User: The target is a LytR/AlgR family response regulator transcription factor from Shouchella, possibly a single domain of it: MKIHVSKNRLFVIKRNQMVVISLNELLYIERIGSRSLIQTCTRMVEVNLSLKQISETLPNNFVRSHKSFIINKERIIEINTLNTNTVECVFEGDKSALLTKNNVDILFS

The starting nanobody is: QVQLVESGGGLVQPGRSLRLSCAASGYTVEEYYTAWYRQAPGKQRELVASILHDGETAYADSVKGRFTISRDNGKNTVYLQMNSLKPEDTAVYYCNVPSSGYWGQGTQVTVSS

Folding the sequences together gives this model.
């Protein structure tokens, strides 16, 4: 399985199909077991790649916010404090991901 | 599709304990990020505790040291052990898979003398 980013789209290339995801619609990516789950406005796409591998292909608005999350900082609706080290980033559809506070400055860059 | 059923709430006196349960179907608690939230009347819903796929936990500062999130993969269930309960812990408690965006009815916890 390979991924490729071109012209604001993420291409997930599988053995018998190619899934095309608009980066504008991508909310965040979450680690699930040994796989990654790409969350969009309309669907979820599982990929057999690490967050590190995926992050290396994405533009700068995608932030490795936590060991288990990559977020699209342009799609965050609300940020809520959990504790001194962690905040919750809320996205449309009541979905959320975590961000460690040592990464908060990246949201403003 | 994900279904989550919370139970174990009730009315208790300050200083007592409760254990909440979240029975899951449609997903595997071992693989997914699961969290407990709470909402008191007139307040926004707040994240209380979380457990990641690798078992790492995190807690809101207001409950740290008193609440413990855990899971039993064999029963596909996530728990919230609430010790040393205070009146400010009064709320409806929800378990949730944050990636699902779906919320159940929750379970009421009332801490009052």

How does it sit?

Advisor: All structures and binding changes here come from computation, not experiment. Numbering runs sequentially along each chain, not by an antibody scheme.

In CDR1, Glu31 forms a salt bridge with target Arg35, Tyr32 rests on target Ile32, and Tyr33 lies against target Phe69 and Leu98. In CDR2, His53 meets target Arg31 and Gly33, while Asp54 and Glu56 pair with target Lys67. CDR3 makes backbone hydrogen bonds to target Ser96 and Gln39. Framework residues Tyr37, Leu47 and Asp61 cover the area around target Leu82 and Glu88.

User: What happens with leucine in place of Tyr33?

Advisor: Computed binding goes down. Leucine still touches target Phe69 but loses Leu98, probably because it is shorter than tyrosine.

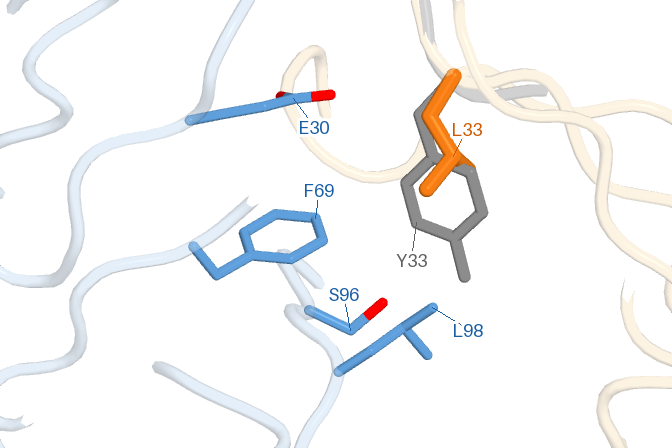
Leucine in place of Tyr33 near target Phe69 and Leu98, with the old side chain gray, the new one orange and target residues blue. Only one of the repeated predictions is pictured each time, with dashes for its possible hydrogen bonds; the text goes by what most predictions agree on, which may be fewer bonds.

User: And aspartate in place of Ser99, in CDR3?

Advisor: This is expected to hurt badly. Ser99's backbone hydrogen-bonds to target Gln39, whereas the mutant has no reliable docking position. A negative charge near target Glu30 may be unwelcome.

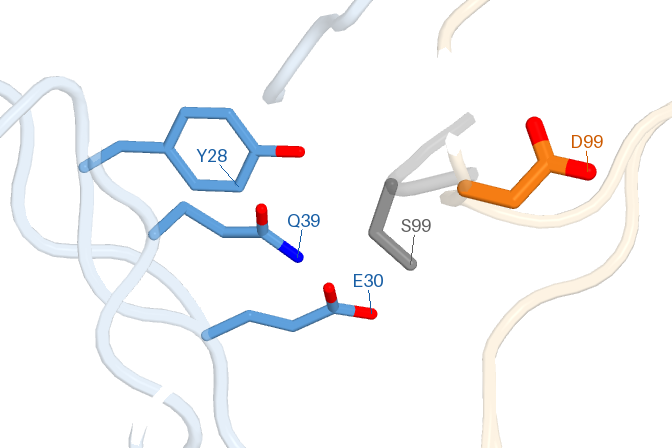
Aspartate in place of Ser99, overlaid on the earlier pose, with target Tyr28, Glu30 and Gln39.

User: What about lysine in place of Gly101, in the same loop?

Advisor: The modelled interaction gets weaker. Glycine grazes target Gly93, Asp94 and Lys95. Lysine finds no lasting partner, and the nanobody's Pro98 stops leaning on target Ser96, so a side chain here may disturb the loop.

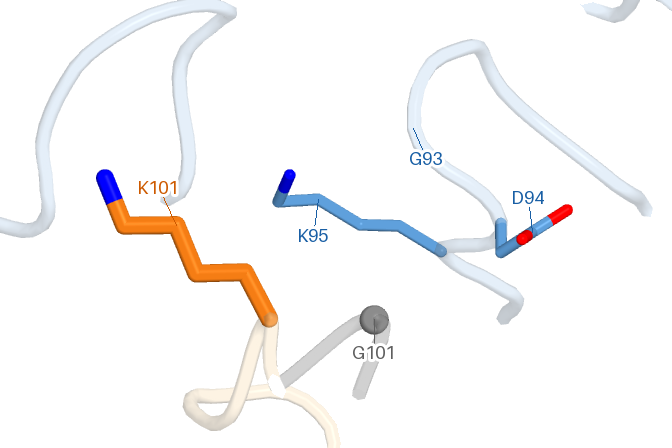
Lysine in place of Gly101, with target Gly93, Asp94 and Lys95.

User: How does isoleucine in place of Tyr33 fare?

Advisor: It is expected to be a much weaker binder. Like leucine, it keeps target Phe69 and loses Leu98. CDR2 gains some contacts, but His53 slips off target Gly33 and Pro98 no longer rests on target Ser96. Branching close to the backbone may fit poorly here.

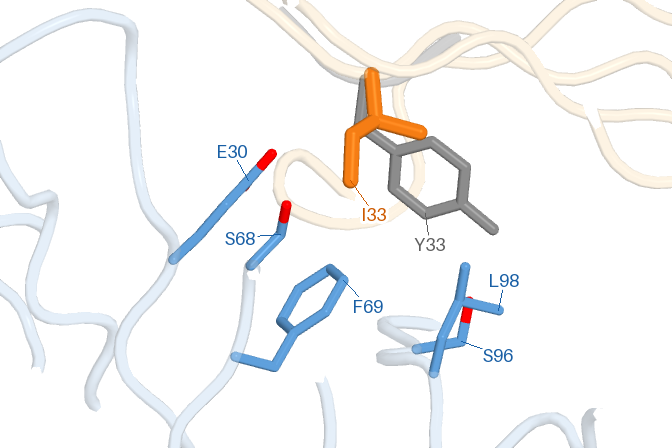
Isoleucine in place of Tyr33, with target Phe69, Ser96 and Leu98.

User: And tryptophan in place of Ser99?

Advisor: Computed binding drops sharply. No dependable pose emerges, so the hydrogen bond to target Gln39 cannot be counted on. Since aspartate also fares badly, this spot may have room for little more than serine.

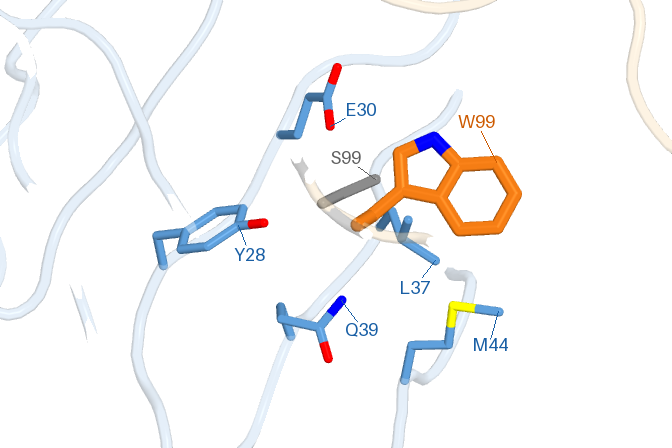
Tryptophan in place of Ser99, with target Tyr28, Leu37, Gln39 and Met44.

User: What does proline in place of Tyr33 do?

Advisor: The modelled interaction gets far weaker. The ring that covers target Phe69 and Leu98 is gone, and the nanobody's placement becomes uncertain. Proline has little reach and constrains the backbone, either of which could matter.

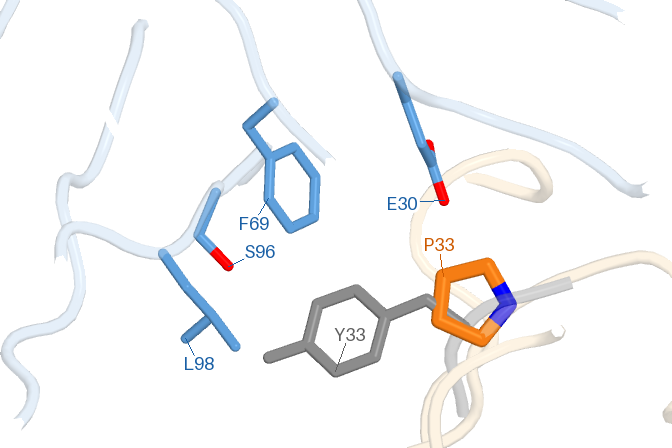
Proline in place of Tyr33, overlaid on the earlier pose, with target Phe69 and Leu98.

User: How about aspartate in place of Tyr32?

Advisor: That swap is expected to hurt a great deal. Tyrosine covers target Ile32, while this mutant cannot be placed with confidence. A short, charged side chain is probably a poor partner for that greasy surface, especially near target Glu46.

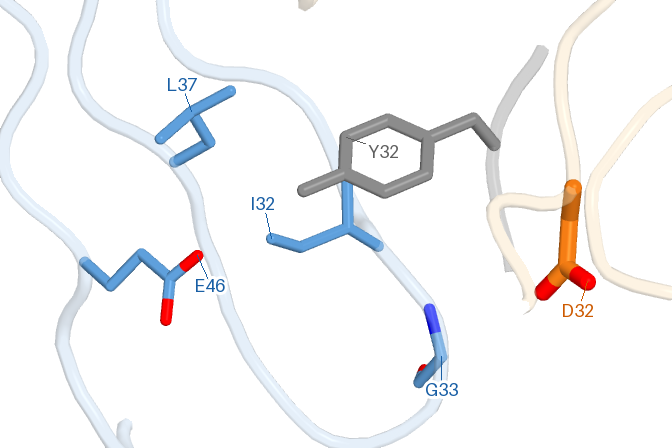
Aspartate in place of Tyr32, overlaid on the earlier pose, with target Ile32 and Glu46.

User: And asparagine in place of Ser50, in CDR2?

Advisor: Computed binding hardly moves. Serine brushes target Leu98, and asparagine adds only a glancing contact with target Leu82. The starting design remains the baseline.

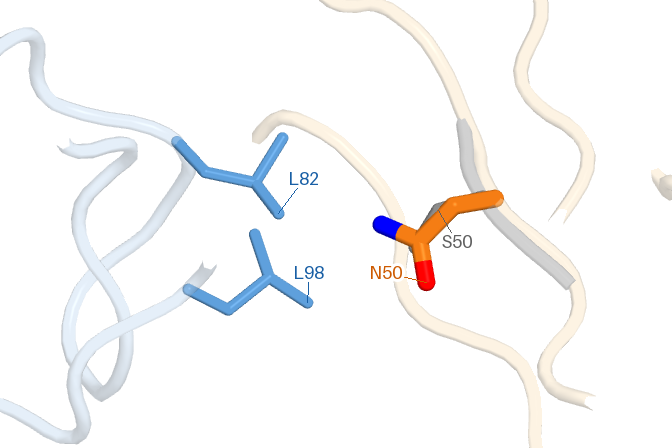
Asparagine in place of Ser50, with target Leu82 and Leu98.

User: What about leucine in place of Ala58, also in CDR2?

Advisor: This mutant is expected to be a stronger binder and becomes the baseline. Alanine only skims target Leu82 and Asn83, whereas leucine settles against Leu82. That hydrophobic contact plausibly outweighs the loss of the backbone hydrogen bond from Pro98 to target Ser96.

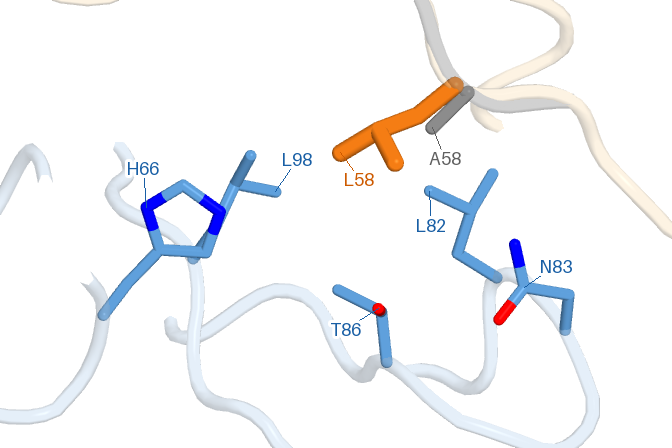
Leucine in place of Ala58, with target Leu82 and Asn83.

User: On that baseline, what does arginine in place of Tyr33 do?

Advisor: Computed binding goes up, and the swap is kept. Arginine gives up target Leu98 but holds Phe69, lies along Glu30 in a salt bridge, and hydrogen-bonds to the backbone of Ser96. Its length and charged tip seem to supply what leucine, isoleucine and proline cannot. Elsewhere, Tyr32 gains a hydrogen bond to target Glu46 and His53 reaches target Ile32, though Leu58 loses its close fit with target Leu82.

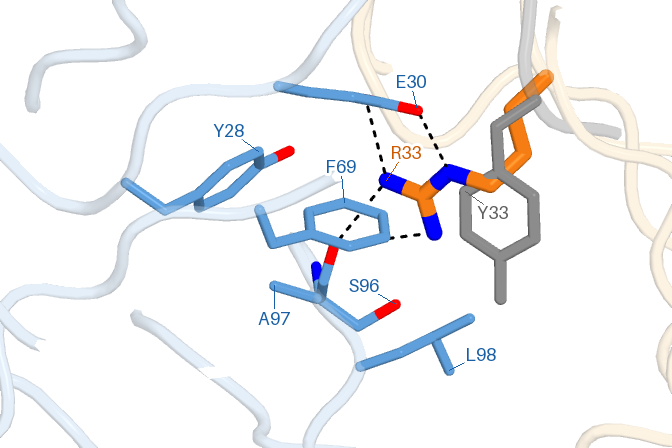
Arginine in place of Tyr33, with target Glu30, Phe69, Ser96 and Leu98.

User: And phenylalanine in place of Tyr32?

Advisor: The modelled interaction stays about the same, so the baseline keeps tyrosine. Phenylalanine still covers target Ile32 but cannot hydrogen-bond to target Glu46, suggesting that the ring matters more than the hydroxyl.

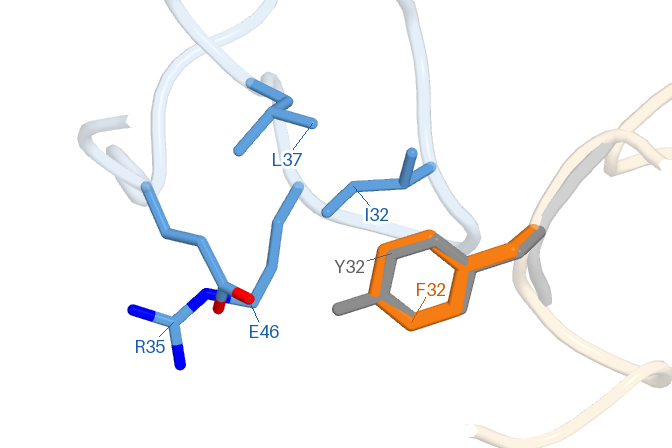
Phenylalanine in place of Tyr32, with target Ile32 and Glu46.

User: How does glycine in place of Glu31 fare?

Advisor: It is expected to help, and it joins Leu58 and Arg33 in the baseline. Glutamate's salt bridge to target Arg35 and backbone bond to target Gly33 give way to a faint touch on target Ile32. Asp54 also loses its salt bridge to target Lys67. However, Arg33 gains a hydrogen bond to target Tyr28, and framework Arg45 pairs with target Asp94. Glycine may let the nanobody settle into a better overall fit.

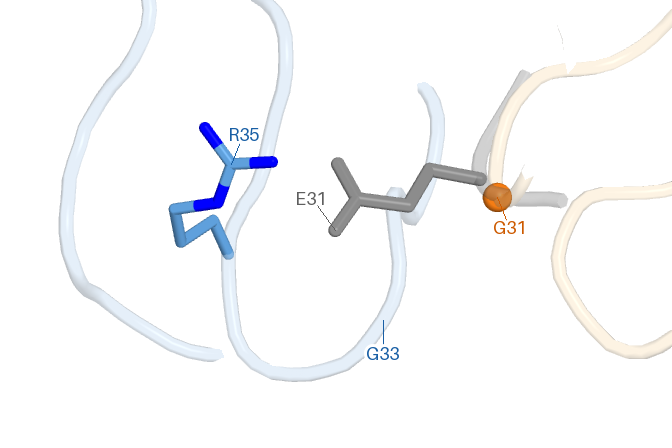
Glycine in place of Glu31, with target Gly33 and Arg35.

User: What about lysine in place of Gly31?

Advisor: Computed binding goes down. Lysine makes a salt bridge to target Glu46 that glycine cannot, and Ser99 regains its backbone bond to target Gln39. But Arg33 loses target Tyr28, which may be the greater cost.

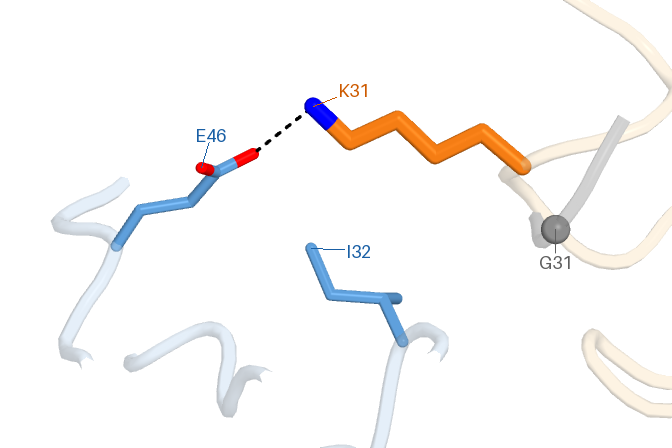
Lysine in place of Gly31, with target Ile32 and Glu46.

User: And leucine in place of His53?

Advisor: A much weaker binder is expected. Histidine lies against target Arg31 and Ile32 and hydrogen-bonds to the backbone of Gly33; leucine keeps only Ile32. Tyr32 also comes off target Ile32, and Tyr37 loses its bond to target Ser96. New contacts, including a salt bridge from Asp54 to target Arg31, do not compensate. The site seems to suit a flat ring that can hydrogen-bond.

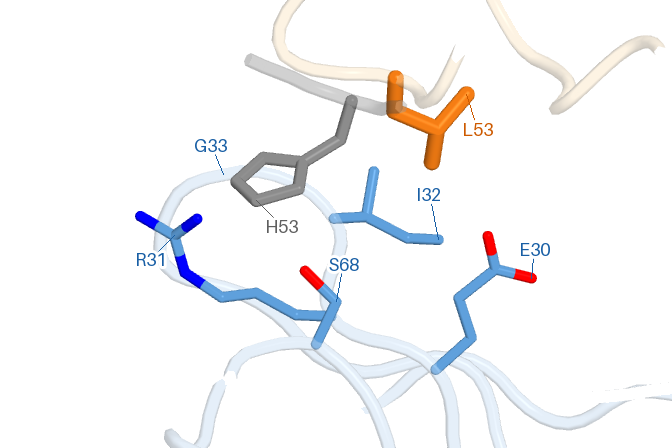
Leucine in place of His53, with target Arg31, Ile32 and Gly33.

User: What happens with aspartate in place of Gly31?

Advisor: The modelled interaction gets weaker. Aspartate restores the salt bridge to target Arg35, while Asp54 pairs with target Lys67 again and Ser99 bonds to target Gln39. Yet Arg33 loses target Tyr28, as it does with lysine. Both charges trail glycine, so flexibility or small size probably counts for more here than an ion pair.

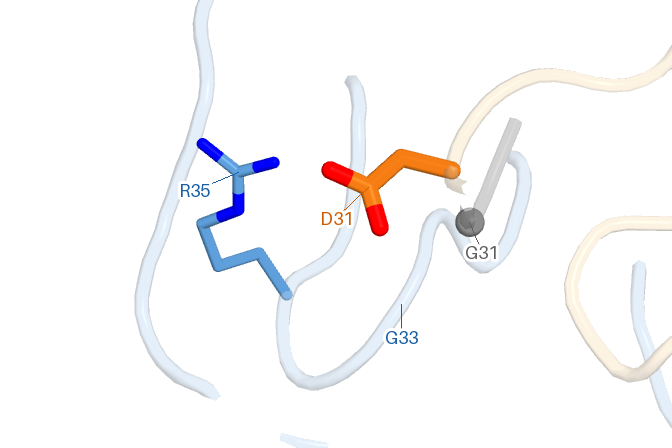
Aspartate in place of Gly31, with target Gly33 and Arg35.

User: And glutamate in place of Tyr32?

Advisor: This is expected to hurt. Glutamate only grazes target Ile32, where tyrosine sits firmly, and the return of Asp54's salt bridge to target Lys67 does not make up for it. As with aspartate, an acid seems a poor substitute for the ring.

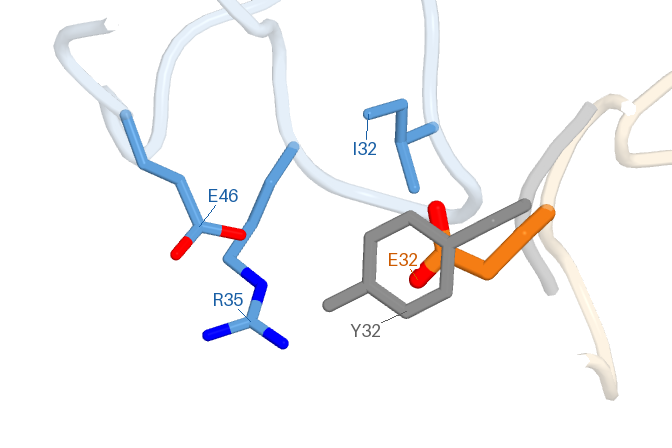
Glutamate in place of Tyr32, with target Ile32, Arg35 and Glu46.

User: Which design comes out best overall?

Advisor: The one carrying Gly31, Arg33 and Leu58, which has a confidently modelled interface and is expected to be a far stronger binder than the start: QVQLVESGGGLVQPGRSLRLSCAASGYTVEGYRTAWYRQAPGKQRELVASILHDGETLYADSVKGRFTISRDNGKNTVYLQMNSLKPEDTAVYYCNVPSSGYWGQGTQVTVSS

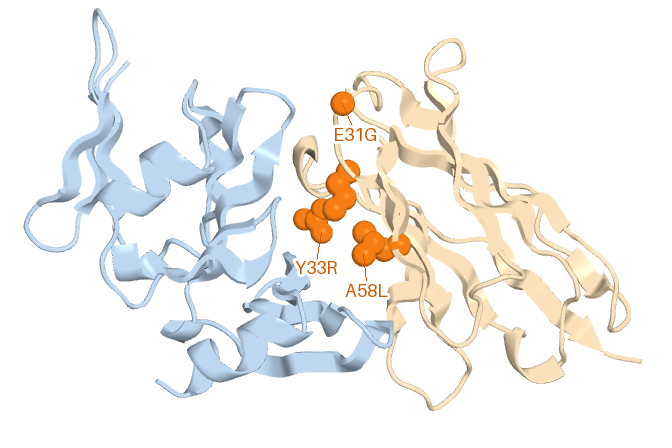
The whole final complex, with the target pale blue, the nanobody pale orange and the side chains that differ from the start as orange spheres.

User: So what does this target want from a binder?

Advisor: The predictions favor an aromatic ring at nanobody position 32 over target Ile32, arginine at 33 reaching target Tyr28, Glu30, Phe69 and Ser96, and histidine at 53 against target Arg31 through Gly33. They also favor glycine at 31 and leucine at 58, although leucine's close contact with target Leu82 does not persist.

Tyr37, Arg45, Leu47, Glu56, Tyr59 and Asp61 carry the rest of the modelled interface, but no swap tests them. In CDR3, serine at 99 and glycine at 101 fare better than the larger replacements tried.

The predictions argue against acids at 32, leucine, isoleucine or proline at 33, leucine at 53, and charged side chains at 31, even when these form salt bridges.